Scientist: The target is a biotin carboxylase N-terminal domain-containing protein from Enterobacteriaceae, and the binder is an antibody Fv, numbered sequentially along each chain.

Target sequence: MKFSKILVANRGEIAVRVMQTAKAMGYQTVAVYSDADRNARHVQEADEAVYIGASKVSESYLSIAKIIEACKKTGADAVHPGYGFLSENTVFAQACIANQITFI

Starting design: VH: EVQLVESGGGLVKPGGSLRLSCAASGFTFSKRQMSWVRQTPEKRLEWVATIFNVGGRSYFPDSVQGRFTISRDNAKNSLYLQMNSLRAEDTAVYYCARNFTFIAISAFDSWGQGTTVTVSS VL: DIVMTQTPLSLSVTPGQPASISCKSSQSVLYLGDYDDLNWYLQKPGQSPQLLIYLASKRASGVPDRFSGSGSGTDFTLKISRVEAEDVGVYYCLQTRSLKQTFGGGTKVEIK

The two are predicted to dock like this:
């Protein structure tokens, strides 16, 4: 039990699947959303949700700073990036480590 | 209906300790961040502690850091504030407050009635 | 820390007339270029504080539309379009942009 709350840094079906698994394992879940996703299923299924910016992915889902800030505001101690977006971004993984957030 | 009921206030000498309690009802306590906010005799409002809903993480202003500890028992719907090394400046009405859930904003959307702490010789 | 300065310290208002309260922050409270982490509270006599406005301009549940918030960055205003007797009390702004949240000093509103 290295962490208790997982922020899923993704959207849509990817995020829903990650959240369902995380909940089955007993973790609390945090969704992030942009203006385009405010009422999306992954937002509705999470225990908490955090706005991360405009519909454009470069101003939201691809912003390392906004994802880290969302973790800090919610107390998430782990991030699951799903696939795409920041999932293979080494700068993001390093930023998580630097902020004591487990990168999954 | 949301209810937050504080208890444990009283008169204490400087350097003493007190433990405040807050009983919560009318909402899913385990899903909400919780805080303590105090109001001084001069009617200033000061945030003094916040605790996240899980994981035991908390944060404080510099004025109480190292002297105050915040805790919660989600099974008992209860919030606590342990106050050590009390000073005259800690004299205030202490409110239990529920943080707003929208986008993890730390704003306080519900407040209890308060419990009075007086630190005096 | 972000210092919140409210003006005026007190207001005396004829019933039915408008009121305006200023809150200025020492640093920008704008989050992500989108919204301001600025909130307004009313503490009526003998009561605990109640949330009026969040995100600078959004009314909390049950708050009458005569209350409106505006501003961005460092300068914010709460307006009451027609003051009623039930609006008396002390108004506080609160910034939550920083985890170390800070209140303004308060503005007392009275009916003359």
């Amino acid at each position: 039990m290295k962490f208790s709350k997982i922020l899923v840094a993704n959207r849509g079906e990817i995020a829903v699947r990650v959240m369902q698994t995380a909940k089955a394992m007993g973790y609390q879940t945090v969704a992030v959303y942009s203006d385009a996703d405010r009422n999306a299923r992954h937002v509705q299924e999470a225990d908490e949700a955090v706005y991360i910016g405009a519909s454009k992915v470069s101003e939201s889902y691809l912003s390392i700073a906004k994802i880290i800030e969302a973790c800090k505001k919610t107390g998430a101690d782990a991030v699951h990036p799903g696939y795409g977006f920041l999932s293979e971004n080494t700068v993001f993984a390093q930023a998580c480590i630097a902020n004591q957030i487990t990168f999954i | 209906e949301v209810q937050l009921v504080e208890s444990g206030g009283g008169l204490v000498k400087p350097g003493g300790s007190l433990r405040l309690s807050c009983a919560a009802s009318g909402f899913t306590f385990s899903k909400r961040q919780m805080s303590w906010v105090r109001q001084t005799p001069e009617k200033r409002l000061e945030w003094v502690a916040t605790i996240f809903n899980v994981g035991g993480r908390s944060y404080f202003p510099d004025s109480v850091q190292g002297r105050f500890t915040i805790s919660r028992d989600n099974a008992k719907n209860s919030l606590y504030l342990q106050m050590n090394s009390l000073r005259a400046e800690d004299t205030a009405v202490y409110y239990c407050a529920r943080n707003f859930t929208f986008i993890a904003i730390s704003a306080f959307d519900s407040w209890g009635q308060g419990t009075t702490v007086t630190v005096s010789s | 820390d972000i210092v919140m300065t409210q003006t005026p310290l007190s207001l005396s208002v004829t019933p039915g007339q408008p009121a305006s309260i200023s809150c200025k922050s020492s640093q920008s409270v704008l989050y992500l270029g989108d919204y301001d982490d600025l909130n307004w509270y009313l503490q009526k006599p003998g009561q605990s504080p109640q949330l009026l406005i969040y995100l600078a301009s959004k009314r909390a549940s049950g708050v009458p539309d005569r209350f409106s918030g505006s501003g961005s960055g460092t300068d914010f205003t709460l307006k009451i379009s027609r003051v009623e007797a039930e609006d008396v009390g002390v108004y506080y702004c609160l910034q939550t942009r920083s985890l170390k949240q800070t209140f303004g000093g308060g503005t007392k509103v009275e009916i003359k």

How does the antibody sit?

Colleague: Every structure and binding effect here is a computed prediction, not a measurement. The heavy chain's CDR-H2 lays F52 against target T74 and G75, while heavy N53 hydrogen-bonds to target K5 and heavy V54 rests on target K5 and Q28. Heavy K31 forms a salt bridge with target D47, heavy Q33 bonds to the backbone of target K73, and heavy A104 touches target V50 and K73.

In CDR-L1, light Y31 and L32 lie along the target helix bearing K66, E69 and K73, and light D34 and Y35 meet the strand residue Y51. Light D37 and R97 form salt bridges with target K73 and E69, respectively.

Scientist: Does light D34A weaken binding?

Colleague: No, it is predicted to strengthen it greatly. Both side chains lie against target Y51, but alanine does so without holding a carboxylate beside the aromatic ring, which probably saves the cost of stripping water from a charge. Nearby, light Y35 gains a hydrogen bond to target R38, and light Y31 loses contact with target E69. This mutant becomes the parent sequence.

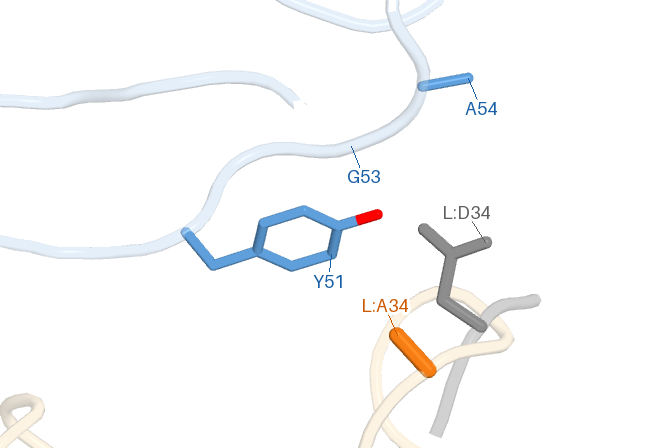
Light D34A is shown near target Y51, G53 and A54, with the old side chain gray, the new one orange and target residues blue. The close-ups each come from a single predicted structure, whose polar contacts are dashed; the text goes by what most predictions agree on, which may be fewer bonds.

Scientist: Rank light Y31F against the parent sequence. Which binds more strongly?

Colleague: The parent, by a wide predicted margin. In the parent, light Y31 leans on target K73 and hydrogen-bonds to the backbone of target Y51. Phenylalanine keeps the ring against K73 and touches E69, but has no hydroxyl for that bond. Light L32 also loses contact with Y51, so the hydroxyl may anchor the loop to the strand. New backbone bonds elsewhere do not compensate.

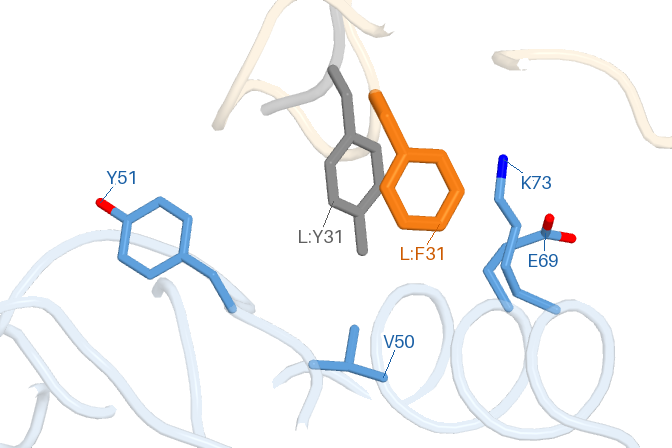
Light Y31F is shown with target V50, Y51, E69 and K73.

Scientist: Could you check whether light R97V gives the target a stronger partner?

Colleague: No, a much weaker one is predicted. Light R97, in CDR-L3, pairs with target E69, although it also sits near the like charge of target K73. Valine has neither the reach nor the charge for that pairing. The mutant cannot be placed reliably on the target, so blaming the lost salt bridge is an inference.

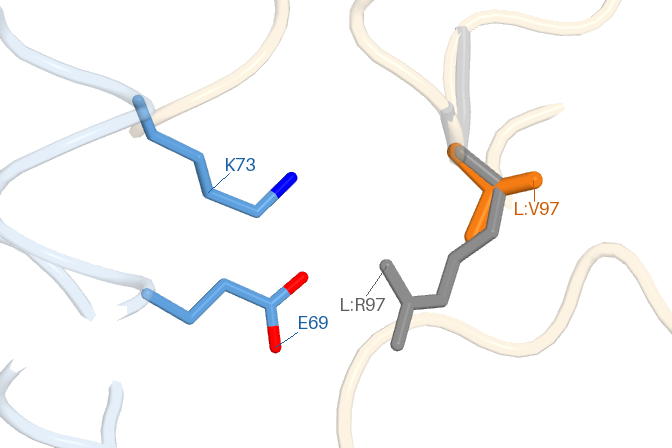
Light R97V is laid onto the earlier design's pose, beside target E69 and K73.

Scientist: Does light L32G+Y35R weaken binding?

Colleague: Yes, in the prediction it does. Light L32 fits against target Y51, I52 and K66, whereas glycine only grazes that area. Arginine at light 35 still touches Y51 but loses the hydrogen bond to target R38, whose charge it shares. Either lost packing or repulsion could be responsible, and this pair cannot separate them.

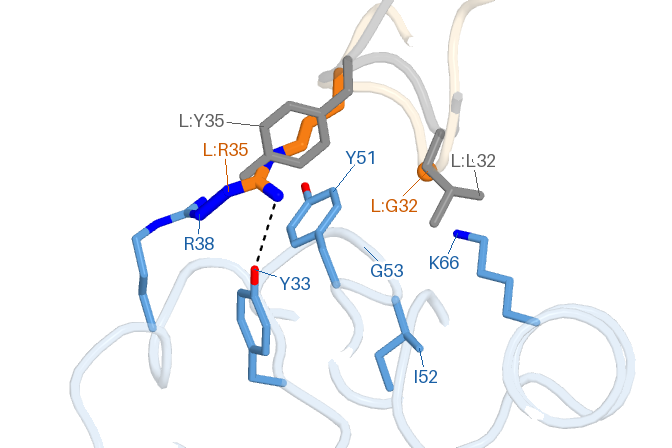
Light L32G+Y35R is shown with target Y33, R38, Y51, I52, G53 and K66.

Scientist: Which ranks higher, light Y31F+K100R or the parent sequence?

Colleague: The parent is expected to bind far more strongly. Light 100 makes no lasting target contact as lysine or arginine. Light F31 touches target V50, E69 and K73, but again lacks the bond to the Y51 backbone. Y31F alone fares similarly, so K100R shows no sign of rescuing it.

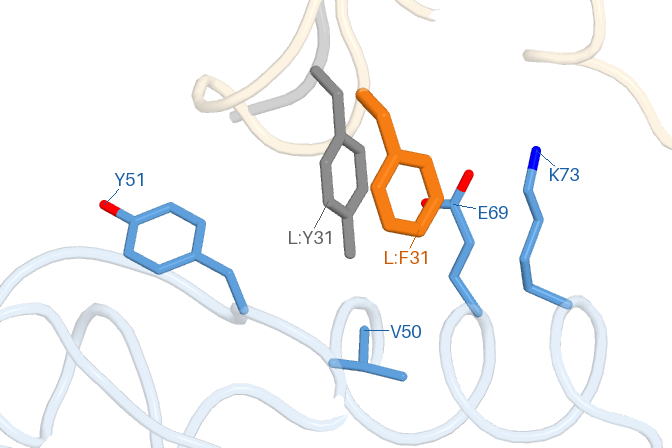
The light Y31F swap is shown among target V50, Y51, E69 and K73.

Scientist: Would light Y31F+Y35E make a stronger partner?

Colleague: No, a weaker one by prediction. Light F31 keeps its contact with target K73 without the backbone bond, and glutamate at light 35 gives up the tyrosine's contacts with target R38 and Y51. The drop is smaller than with Y31F alone, so Y35E may soften it, though no steady salt bridge to R38 appears to explain that.

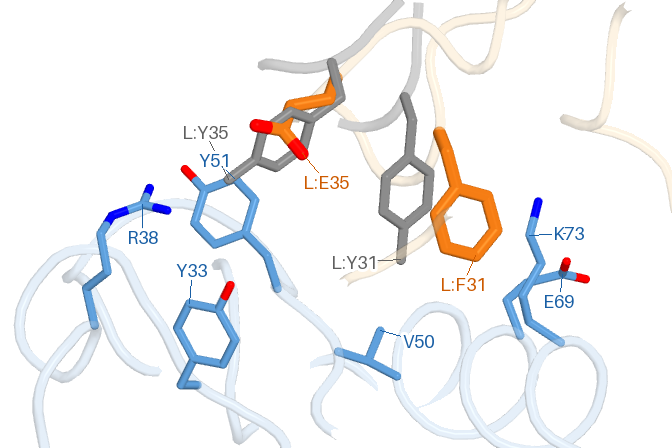
Light Y31F+Y35E is shown with target Y33, R38, V50, Y51, E69 and K73.

Scientist: Does light L32E weaken binding?

Colleague: Yes, predicted binding falls sharply. Leucine spans target Y51, I52 and K66, while glutamate retains only K66 and forms no salt bridge with it. The light Y35 bond to target R38 disappears too. Despite the nearby lysine, this patch seems to want a hydrophobic side chain.

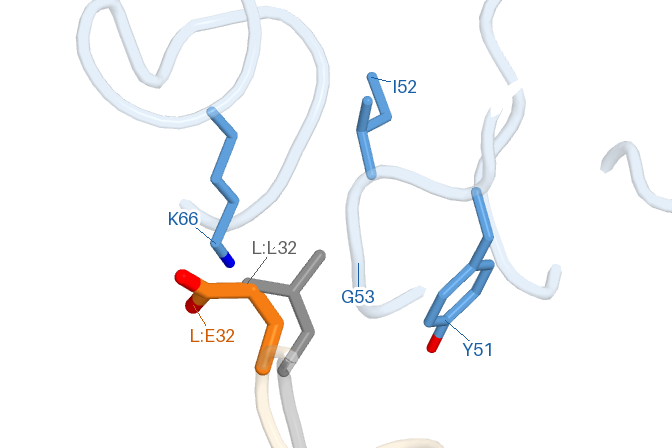
Light L32E is shown beside target Y51, I52, G53 and K66.

Scientist: How does heavy Q33K rank against the parent sequence?

Colleague: They look equivalent in the prediction. The CDR-H1 glutamine hydrogen-bonds to the backbone of target K73, which the lysine merely brushes. Meanwhile, heavy R57 shifts its backbone bond from target A76 to Q100. The glutamine's bond appears dispensable, but with no gain, the parent stays unchanged.

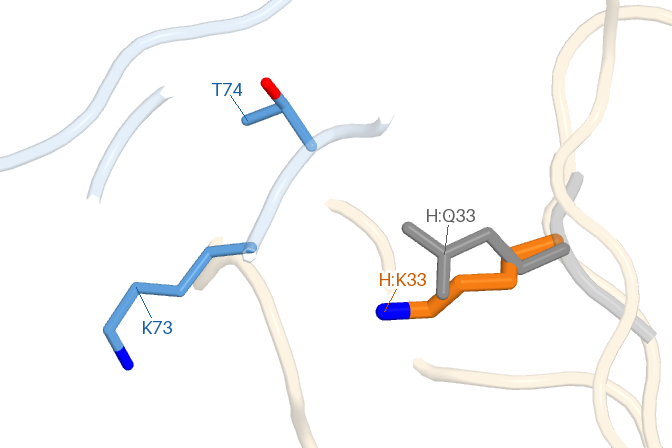
Heavy Q33K is shown next to target K73 and T74.

Scientist: Could you check whether heavy G55S makes a stronger partner?

Colleague: No, it is predicted to be far weaker. Heavy G55, in CDR-H2, makes only glancing contact with target S4, and with serine there the complex has no dependable modelled arrangement. The loop may need glycine's backbone freedom or lack room for a side chain, but the contacts cannot settle that.

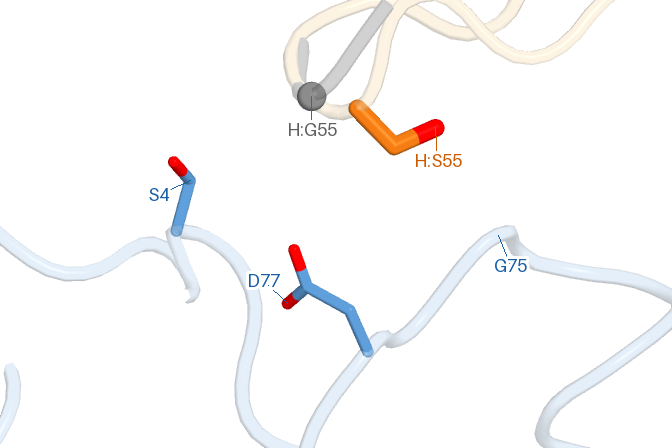
Heavy G55S is shown with target S4, G75 and D77.

Scientist: Does heavy V54E weaken binding?

Colleague: Yes, by a large predicted amount. Valine nestles against target S4, K5 and Q28. Glutamate could in principle pair with K5, but where this mutant sits is too uncertain to assign contacts. Putting a charge in place of a compact nonpolar group plausibly spoils the fit.

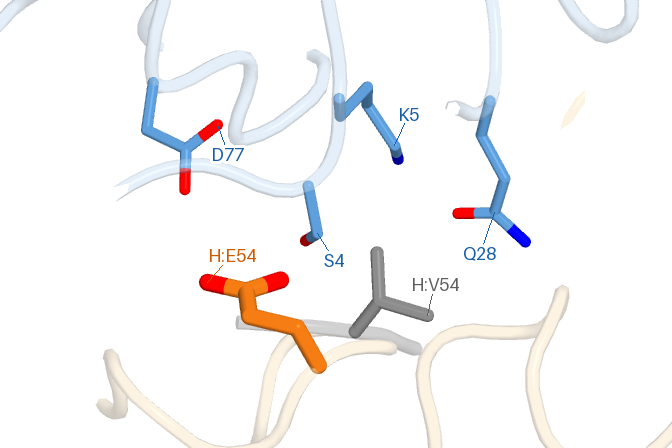
Heavy V54E is shown with target S4, K5, Q28 and D77.

Scientist: Rank heavy V54Y against the parent sequence.

Colleague: The parent has the stronger predicted binding, though the gap is smaller than for glutamate. Tyrosine keeps target S4 and Q28 but loses K5, and heavy Q33 loses its bond to the target K73 backbone. Together, the swaps at heavy 54 suggest that the site prefers something both small and nonpolar.

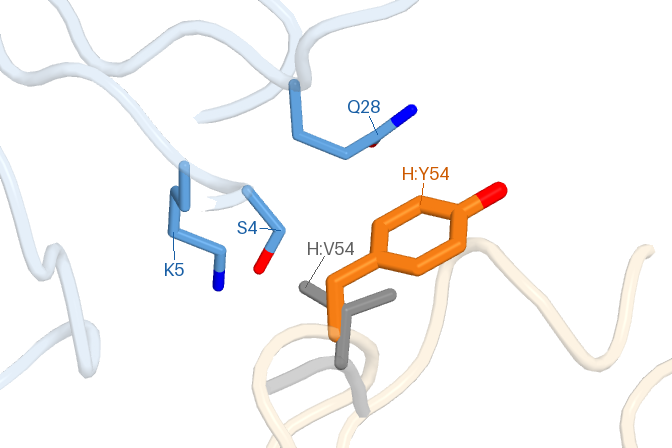
Heavy V54Y is shown against target S4, K5 and Q28.

Scientist: Does heavy G55K give the target a stronger partner?

Colleague: No, a far weaker one is expected. Like glycine, lysine skims target S4, and it also approaches D77 without forming a salt bridge. Heavy R57 loses its bond to the target A76 backbone. Since both a small and a long side chain fare badly, the loop probably depends on glycine itself.

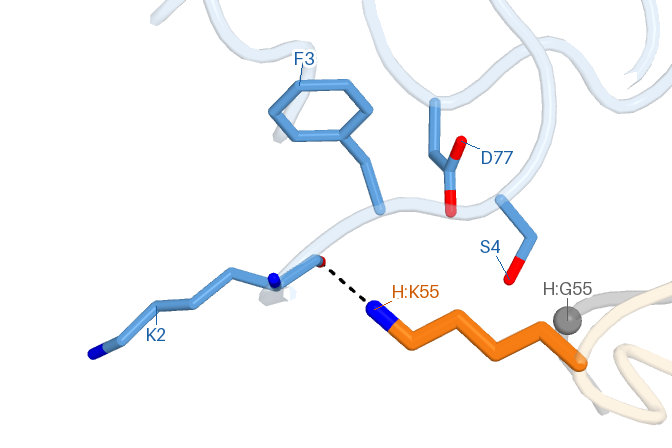
Heavy G55K is shown near target K2, F3, S4 and D77.

Scientist: Does heavy Q33K+F102R weaken binding?

Colleague: No, predicted binding improves. Heavy K33 again gives up the bond to the target K73 backbone. In CDR-H3, F102 has no consistent target contact, while arginine just reaches target D47, E48 and A49. Q33K alone is neutral, which points to F102R, at least in this pairing. Attraction to those acidic residues is plausible, although no salt bridge forms. Light R97 also no longer sits close to the like charge of target K73. Both swaps enter the parent sequence.

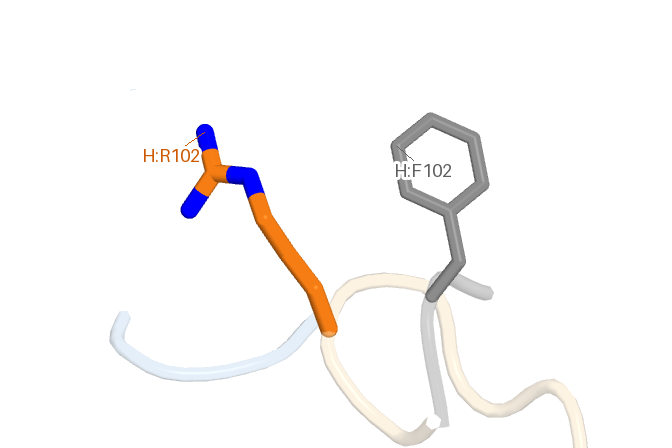
Heavy F102R is shown, with no target residue close enough to be drawn.

Scientist: Which binds more strongly, light Y35H or this parent sequence?

Colleague: The mutant appears stronger in the prediction. Light Y35 hydrogen-bonds to target R38 and rests on target Y51, whereas histidine holds no regular contact with the target. The contacts do not explain the gain, but they suggest the tyrosine's interactions are not essential. Y35H is carried forward.

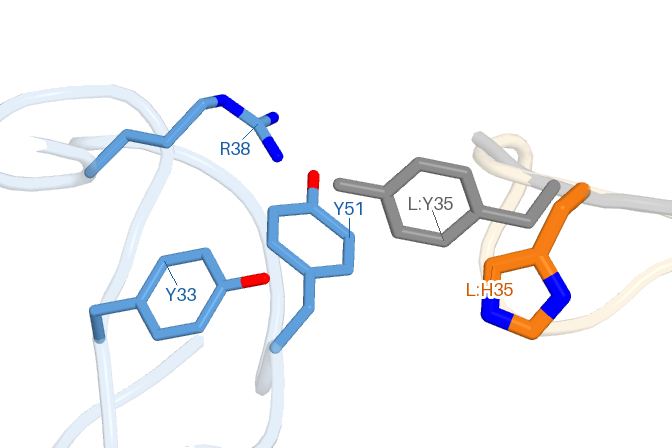
Light Y35H is shown with target Y33, R38 and Y51.

Scientist: Could you check whether light Y31S makes a stronger partner?

Colleague: No, a much weaker predicted one. Serine hydrogen-bonds to target K73, but loses the tyrosine's ring contacts and its bond to the target Y51 backbone. Light L32 comes away from target Y51 and I52, and a salt bridge gained between light D37 and target K73 does not make up for it. With phenylalanine also faring poorly, the position seems to need a hydroxyl held out at a tyrosine's length.

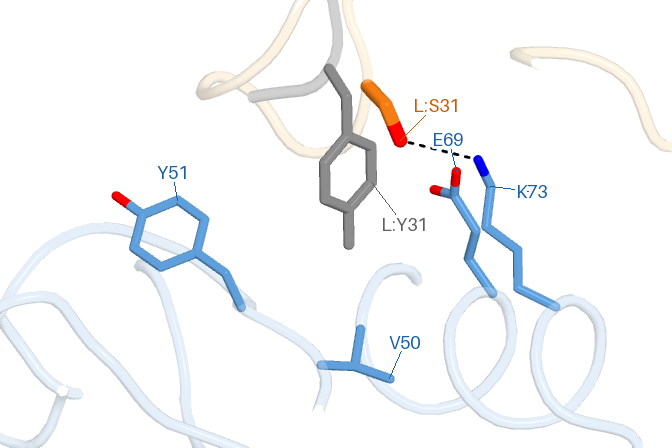
Light Y31S is shown with target V50, Y51, E69 and K73.

Scientist: Which design is best overall?

Colleague: The one carrying light D34A+Y35H and heavy Q33K+F102R. It is predicted to bind far better than the starting design, with a confidently modelled interface.

Final design: VH: EVQLVESGGGLVKPGGSLRLSCAASGFTFSKRKMSWVRQTPEKRLEWVATIFNVGGRSYFPDSVQGRFTISRDNAKNSLYLQMNSLRAEDTAVYYCARNFTRIAISAFDSWGQGTTVTVSS VL: DIVMTQTPLSLSVTPGQPASISCKSSQSVLYLGAHDDLNWYLQKPGQSPQLLIYLASKRASGVPDRFSGSGSGTDFTLKISRVEAEDVGVYYCLQTRSLKQTFGGGTKVEIK

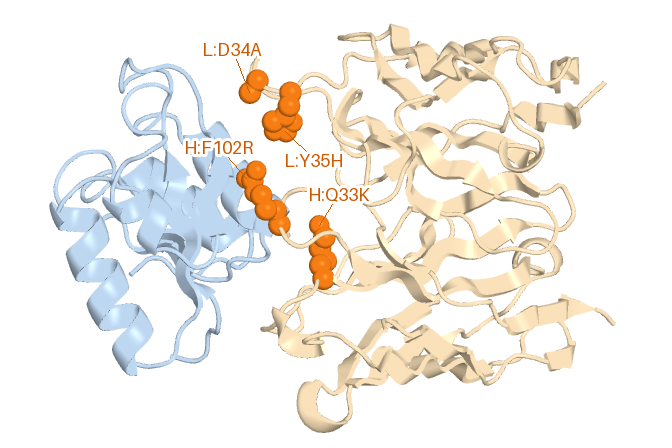
The whole final complex is shown with the target pale blue, the binder pale orange and the side chains that differ from the start as orange spheres.

Scientist: What does this target want from a binder?

Colleague: The predictions favor a close fit around target Y51 and the neighboring helix: tyrosine at light 31 to bond to the strand's backbone, hydrophobic leucine at light 32, small uncharged alanine at light 34, and arginine at light 97 to pair with target E69. Histidine is preferred to tyrosine at light 35, for unclear reasons.

On the heavy chain, they favor compact valine at 54 against target S4, K5 and Q28, glycine at 55, and probably arginine at 102, while 33 accepts glutamine or lysine. Heavy F52, N53, R57, I103 and A104 also contact the target, but no mutant tests them.

The predictions argue against acidic side chains at light 32, light 34 and heavy 54, a bulky ring at heavy 54, and replacing light Y31, light R97 or heavy G55. An opposite charge nearby on the target is not reason enough to give up a snug nonpolar contact.